# Nanobody variants against a HAD family hydrolase

The target was a HAD family hydrolase from a Thermoprotei archaeon.

Target sequence: MLFEYSRVYVFDIDGVLVDVRDKIRAVMEELGVYAKDPRDLDIKTRSKFWKLFLSEEYIIYDKPRQVGIDLLLDRIEKGHVAIVTGRPASLKRATLRELKDYGVPVSKISFFFRRREDFRKDYEVKFEIIKSLKNVLEVHDDSIEVLEYLARFLKNTKLYLHFDDSFTLFTNKSASLKEPRV

Starting nanobody, numbered sequentially along the chain: QVQLQESGGGLVQAGGSLTLSCAVSGLTLSDLAMGWFRQAPGKEREFVAAIIVILGLTYYTDSVKGRFTISRDNAKNTVFLQMNSLKPEDTAVYYCAAGVGYSLGSATQEELYDYWGQGTQVTVSS

Modelled complex:
Amino acid sequence: MLFEYSRVYVFDIDGVLVDVRDKIRAVMEELGVYAKDPRDLDIKTRSKFWKLFLSEEYIIYDKPRQVGIDLLLDRIEKGHVAIVTGRPASLKRATLRELKDYGVPVSKISFFFRRREDFRKDYEVKFEIIKSLKNVLEVHDDSIEVLEYLARFLKNTKLYLHFDDSFTLFTNKSASLKEPRV
Amino acid sequence: QVQLQESGGGLVQAGGSLTLSCAVSGLTLSDLAMGWFRQAPGKEREFVAAIIVILGLTYYTDSVKGRFTISRDNAKNTVFLQMNSLKPEDTAVYYCAAGVGYSLGSATQEELYDYWGQGTQVTVSS
Repeated sequence: MLFEYSRVYVFDIDGVLVDVRDKIRAVMEELGVYAKDPRDLDIKTRSKFWKLFLSEEYIIYDKPRQVGIDLLLDRIEKGHVAIVTGRPASLKRATLRELKDYGVPVSKISFFFRRREDFRKDYEVKFEIIKSLKNVLEVHDDSIEVLEYLARFLKNTKLYLHFDDSFTLFTNKSASLKEPRV
Repeated sequence: QVQLQESGGGLVQAGGSLTLSCAVSGLTLSDLAMGWFRQAPGKEREFVAAIIVILGLTYYTDSVKGRFTISRDNAKNTVFLQMNSLKPEDTAVYYCAAGVGYSLGSATQEELYDYWGQGTQVTVSS
């Protein structure tokens, strides 16, 4: 084994370390639409949503999500932290600056970004990276779709669903907490 | 403060071998993508080899595959480039680079790397 870490803790950024609720609202307002979930937008509008949401221009709407940051800081004392994000590599420098400003010790963390022009689903991109890591004990994500996908393959890893200012061990019951029906 | 210090360059005859070293200070090697790039006179700087250290995953440009080996010593916080079967076209200034934050498959791209060494000259004579 070329890798030395015996305990790896994986964290997403958006919805885990960063509160993106204001950014979602700002992008929806810019597009002149109302929806709780970008998945409810038609394909052309959804594409415009993600282009704006993932731009450096809209990072100004990000806020620290202290629940996730406190967990990350705790896990750094217990093993190695790897951040695995769906954010594109073009946001690398702005993201690292943002997280450093939030008190995340970026010099002690491995960061994996989505390749430029990688348009695969978030769960595909994240699984490719996570399966190449050894000894992953926990994965922290706010996406039920990602956690459901990972659960099919990661039997000895604790999966945590983050929502609002809280988190819980991922189960079928946990899935209903994140996506209330309207 | 982050510093990358290359060493091990010099003059060598074609068919010879050379080992380059890159000592890293200010960052933990195991959290980095580490790369070697080279620039021949009058040419653009080009990718040579890289490693995503936490994964042990290595990348090589086609012209050096089988001849060059990138490796690391985490205890010394140092990356190496073992260069065998050297050719005159390998003559260049070799740069060590370090990237915080990376993607699988993007370690070959210069813009990934945040810190650069000053370079070490490798000259391969015929």

All structures and outcomes were computed rather than measured, with changes in binding reflecting how a structure prediction model rated each variant's interface.

## CDR1 and CDR2 at the target's sheet

D31V, in CDR1, greatly improved predicted binding over the starting design. The binder's Asp31 had hydrogen-bonded to target His80 and Ser110 and touched Ile109. Valine gave up those bonds and lay against target Lys108 and Ile109. A small nonpolar group probably suited this spot better than a carboxylate, which is costly to strip of water. Val31 was carried forward.

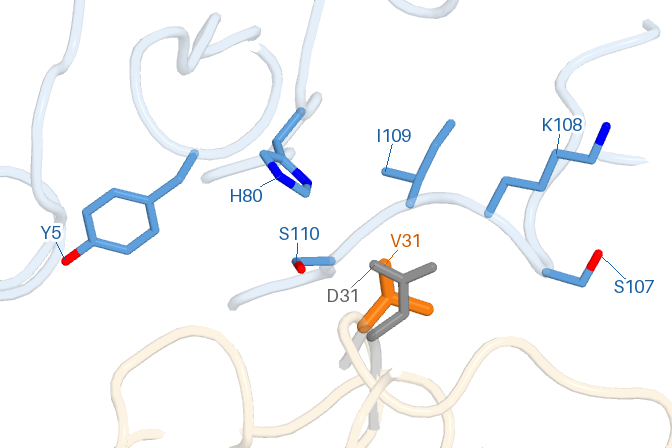
D31V near target His80, Lys108, Ile109 and Ser110, with the old side chain gray, the new one orange and target residues blue. Each close-up shows one of several predicted models, with close polar atoms joined by dashes; some don't hold up in repeat predictions, and the text doesn't count them.

I54W, in CDR2, was predicted to be advantageous. Isoleucine had contacted target His80, Ser110, Phe112 and Leu133. Tryptophan kept these and also reached Phe3, Tyr5, Val8 and Ala82, suggesting that its broad ring filled this largely hydrophobic patch more completely. The binder's Ser30 also gained contact with target Phe3, although Val31 lost target Lys108. Trp54 joined the best design so far.

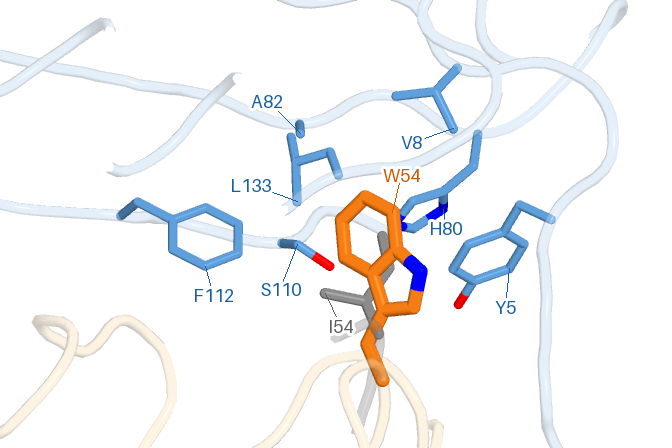
I54W among target Tyr5, Val8, His80, Ala82, Ser110, Phe112 and Leu133.

## The basic patch and the target's N-terminus

The calculation strongly disfavored E111A, in CDR3. The binder's Glu111 had formed a salt bridge with target Arg116 and a backbone hydrogen bond to Arg93. Alanine only grazed Arg116, the pose shifted, and CDR1 lost contacts with target Phe3, Tyr5 and Ile109. The charge pair may have helped hold the whole binder in position. The replacement was dropped.

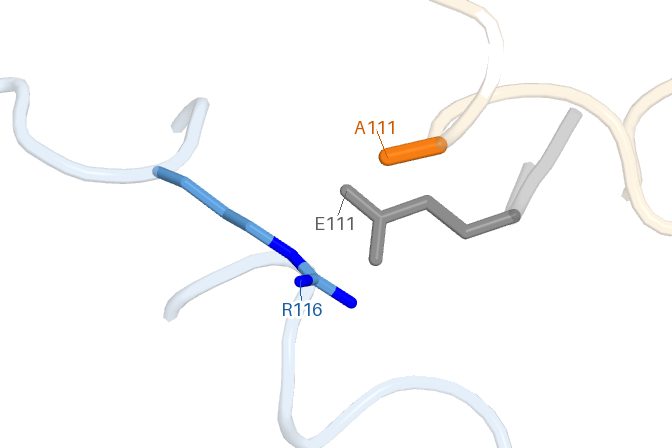
E111A beside target Arg116.

S30L, in CDR1, was expected to hurt considerably and was not kept. Serine had touched target Phe3 and hydrogen-bonded to Tyr5. Leucine still met Tyr5 but had no hydroxyl to bond with it, and the binder's Val100 and Ser103 lost hydrogen bonds too. Despite its aromatic neighbors, this position seemed to need a small polar group.

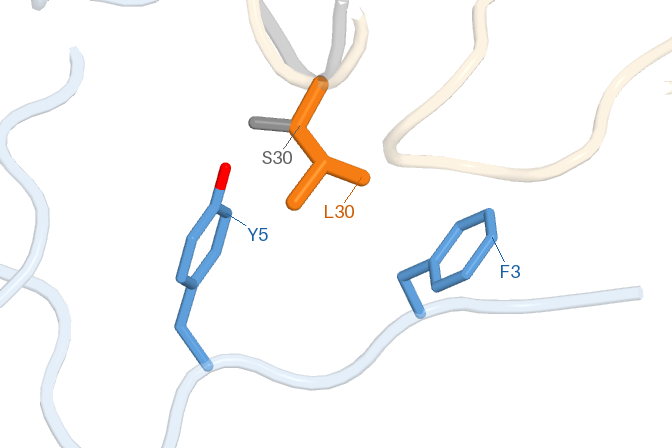
S30L beside target Phe3 and Tyr5.

## CDR3 along the target's strand

Combining L27F in CDR1 with G99D, G101S and Y113W in CDR3 sharply reduced predicted binding. The binder's Phe27 touched target Ser107 as leucine had, and Asp99 turned a faint contact with target Lys92 into a salt bridge. Ser101 met target Phe111 and Phe113 but lacked glycine's backbone bond to Lys92, while Trp113 lost tyrosine's backbone bond to target Arg93. The binder's Tyr102 also lost its backbone pairing with target Phe113. Those lost bonds may have outweighed the new salt bridge, but no single replacement could be blamed, and none was kept.

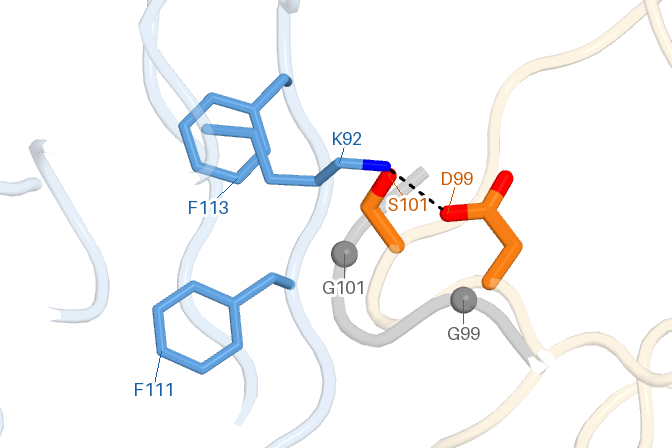
G101S and G99D near target Lys92, Phe111 and Phe113.

A variant with G99D, G101Q, L104Q and Y113N, all in CDR3, was predicted to be very damaging. The model could not place it reliably, so its contacts were unknown. Besides changing both glycines near target Lys92 and the tyrosine bonded to Arg93, it put a polar amide where the binder's Leu104 had rested against target Phe112, Glu128 and Ile129. Any of these could have mattered, and all were discarded.

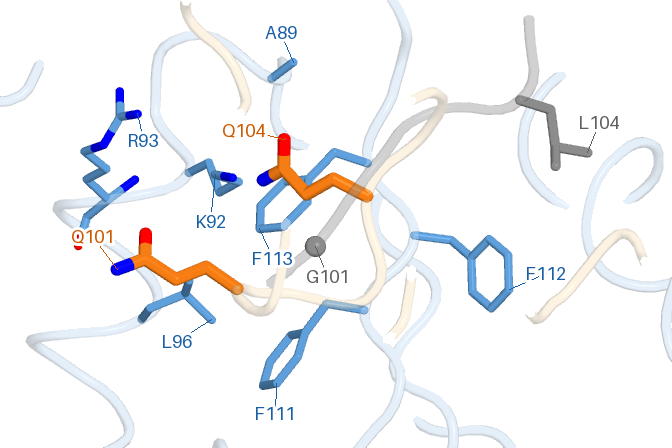
L104Q and G101Q, laid onto the earlier pose, near target Lys92, Leu96, Phe111, Phe112 and Phe113.

G26A in CDR1, together with Y102D, S103R and S106R in CDR3, was heavily disfavored by the calculation and set aside. No dependable pose emerged. The binder's Gly26 had made no lasting contact, and Ser106 had only brushed target Arg115. Tyr102, however, had paired with the backbone of target Phe111 and Phe113 and leaned on Phe112, while Ser103 had bonded to the backbone of Phe113 and Arg114. Losing the aromatic ring and adding positive charge near target Arg115 were both plausible causes.

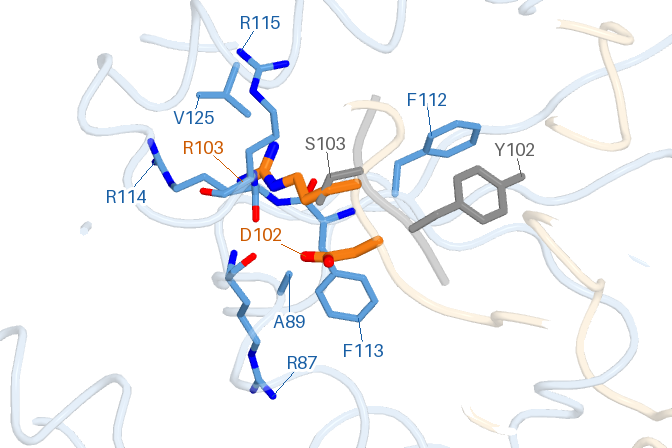
Y102D and S103R, laid onto the earlier pose, near target Phe112, Phe113, Arg114 and Arg115.

With G101D alone, predicted binding was much reduced. The binder's glycine had hydrogen-bonded to target Lys92 through its backbone, and the aspartate variant could not be positioned with confidence. The nearby lysine might seem to invite an acid, but this stretch of CDR3 probably needed glycine's small size or backbone freedom. Gly101 stayed.

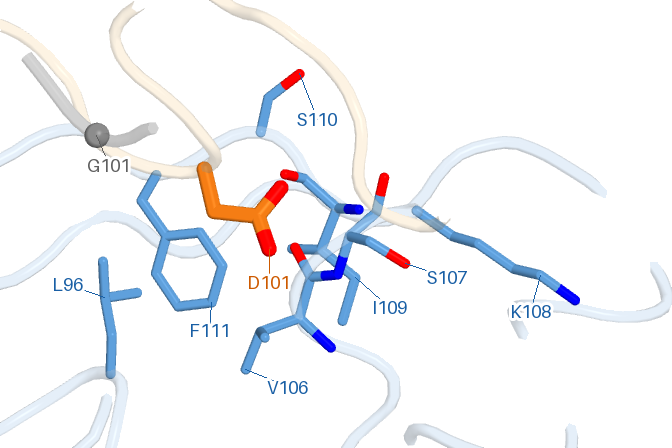
G101D, laid onto the earlier pose, near target Leu96, Ile109, Ser110 and Phe111.

## Around target Lys92, Arg116 and the hydrophobic patch

L57I in CDR2, with G99S, E111A and L112D in CDR3, was favored by the calculation. Neither leucine nor isoleucine at binder position 57 made steady contact. Ser99 hydrogen-bonded to target Lys92, which glycine had scarcely reached. Ala111 kept the backbone bond to target Arg93 but gave up the salt bridge to Arg116. Asp112 now made that bridge while retaining leucine's backbone bond to Lys92.

This handover may explain why E111A was accommodated here but not alone, although the individual contributions were not separated. All four replacements entered the best design so far.

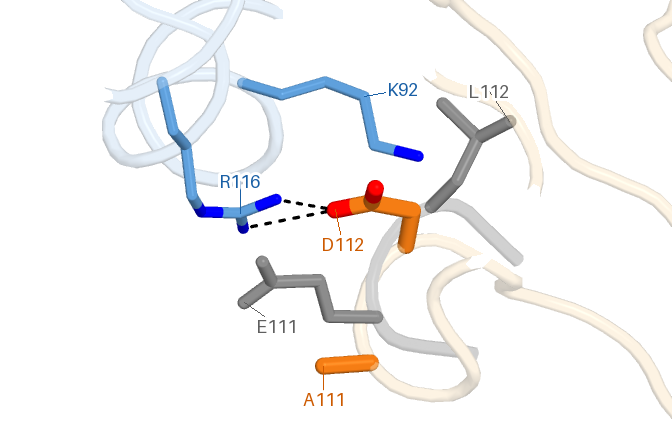
L112D and E111A near target Lys92 and Arg116.

The next variant combined V31D, W54I, A111E and D112E, and was predicted to be very harmful. The binder's Asp31 regained its bonds to target His80 and Ser110, while Ile54 covered only Tyr5, Phe112 and Leu133 of the tryptophan's patch. Glu111 made no stable contact, losing the bond to target Arg93, and Glu112 bridged to Arg116 but lost the backbone bond to Lys92. Undoing two earlier gains probably contributed, so the glutamates could not be judged separately. Nothing was carried forward.

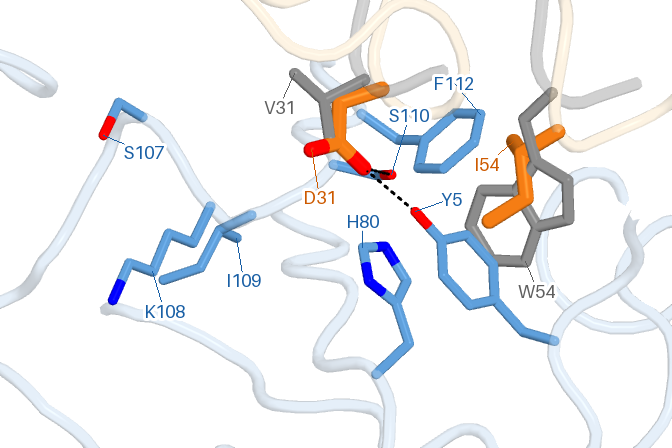
W54I and V31D near target Tyr5, His80, Ile109, Ser110 and Phe112.

G101L, in CDR3, was expected to hurt badly and was rejected. The binder's glycine now sat just within reach of target Lys92, Phe111 and Phe113, and with leucine the model found no trustworthy pose. Since both a charged and a hydrophobic side chain had been disfavored here on their own, limited room or backbone geometry seemed a likelier reason than polarity.

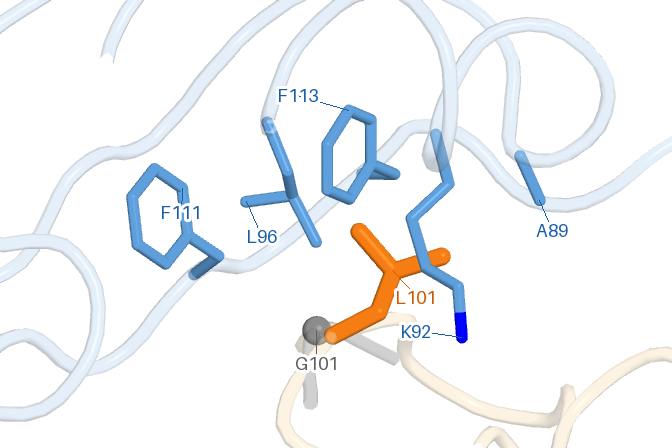
G101L, laid onto the earlier pose, near target Ala89, Lys92, Leu96, Phe111 and Phe113.

Predicted binding was greatly reduced by W54M, in CDR2. Methionine preserved contacts with target Tyr5, Val8, His80, Phe112 and Leu133 but missed Phe3, Ala82 and Ser110, and the binder's Leu104 lost target Phe112. A flexible hydrophobic chain apparently could not stand in for the broad, rigid ring. Trp54 was retained.

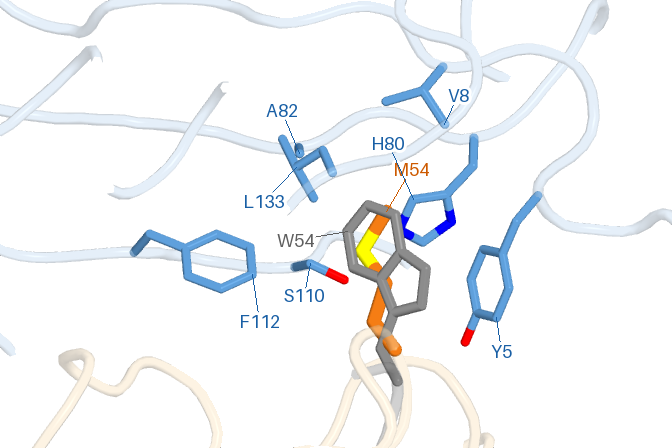
W54M among target Tyr5, Val8, His80, Ala82, Ser110, Phe112 and Leu133.

## Across the CDR1, CDR2 and CDR3 contacts

Together, S30T, W54V, S103R and G105R were predicted to be highly damaging, and none was adopted. The variant's placement was too uncertain to read contacts from. Threonine kept a hydroxyl where the binder's Ser30 had bonded to target Tyr5, but valine was far smaller than the tryptophan spanning the hydrophobic patch. Both arginines replaced small residues beside target Arg115. Lost packing and charge repulsion could each have contributed.

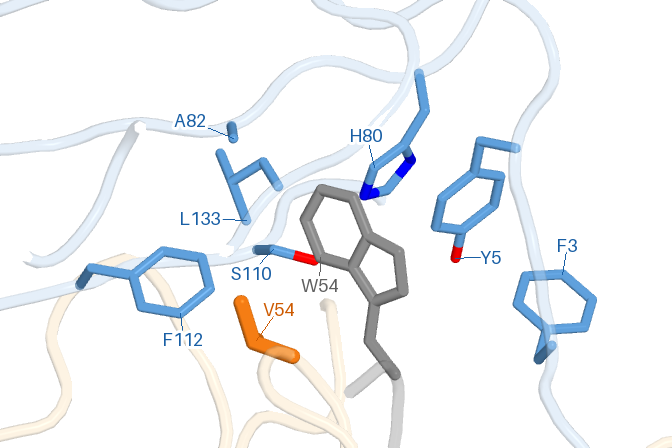
W54V, laid onto the earlier pose, near target Phe3, Tyr5, His80, Phe112 and Leu133.

S99K, in CDR3, was strongly disfavored by the calculation. The binder's serine had hydrogen-bonded to target Lys92, whereas the lysine variant had no convincing pose. A long, positive side chain would presumably have crowded or repelled that target lysine, so Ser99 remained.

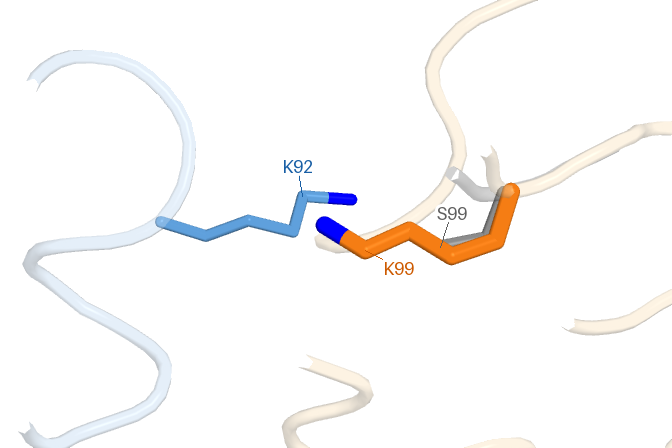
S99K, laid onto the earlier pose, beside target Lys92.

A variant carrying V31D, W54I, L104A and D112L had far lower predicted binding and was discarded. Its position on the target was unresolved. It reversed the earlier gains at binder positions 31 and 54, shortened the leucine that had contacted target Phe112, Glu128 and Ile129, and left no acid at binder position 111 or 112 to pair with target Arg116. The effects could not be apportioned.

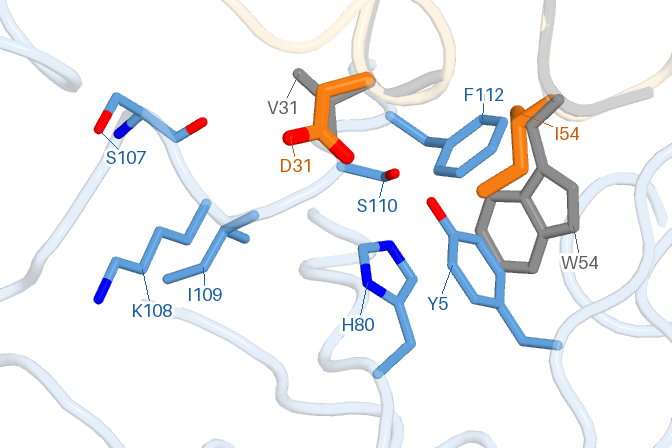
W54I and V31D, laid onto the earlier pose, near target Tyr5, His80, Ile109, Ser110 and Phe112.

S30I, in CDR1, was predicted to be very harmful and was not kept. Serine's contact with target Phe3 and hydrogen bond to Tyr5 disappeared, and isoleucine settled against target Lys108 and Ile109, where the binder's Val31 lost its hold. As with leucine, exchanging the hydroxyl for hydrophobic bulk seemed to disturb contacts beyond the position itself.

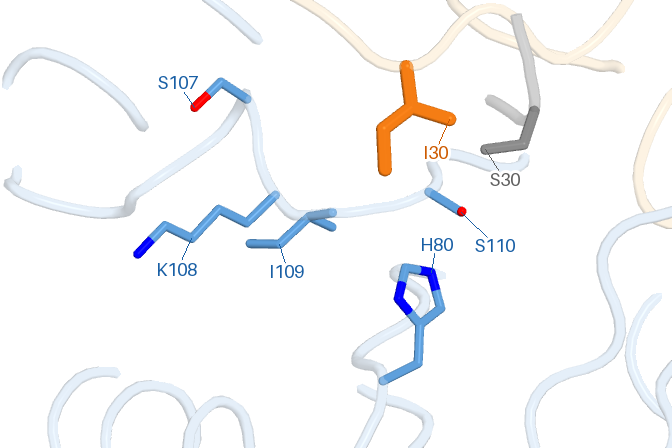
S30I, with the old binder laid onto the new pose, near target Lys108, Ile109 and Ser110.

## The resulting interface

The best design overall carried D31V, I54W, L57I, G99S, E111A and L112D. Its interface was modelled with confidence, and its predicted binding was much improved over the start.

Final sequence: QVQLQESGGGLVQAGGSLTLSCAVSGLTLSVLAMGWFRQAPGKEREFVAAIIVWLGITYYTDSVKGRFTISRDNAKNTVFLQMNSLKPEDTAVYYCAASVGYSLGSATQEADYDYWGQGTQVTVSS

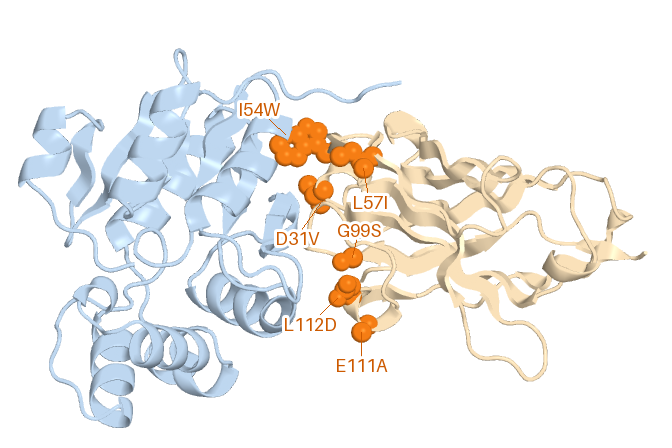
The final complex, with the target pale blue, the binder pale orange and side chains that differ from the start as orange spheres.

The predictions favored a large aromatic side chain at binder position 54, covering the target patch around Tyr5, His80, Phe112 and Leu133. In CDR1, they favored a small hydroxyl at position 30 for target Tyr5 and a compact hydrophobe at 31 against target Ile109.

In CDR3, they favored glycine at 101, next to the stretch where the binder's Tyr102 and Ser103 bonded to the backbone of target Phe111, Phe113 and Arg114 and the binder's Leu104 covered target Ile129. Those three binder residues were changed only in combinations, so their side-chain needs remained less certain. The target's basic residues appeared to suit polar and acidic partners: Ser99 for Lys92, an acid at 111 or 112 for Arg116, and the unchanged Asp114 for Lys92 and Arg93.

The calculations argued against bulky hydrophobes at binder position 30, aspartate at 31, smaller side chains at 54, replacing Gly101, putting positive charge beside target Lys92, and leaving target Arg116 without an acidic partner.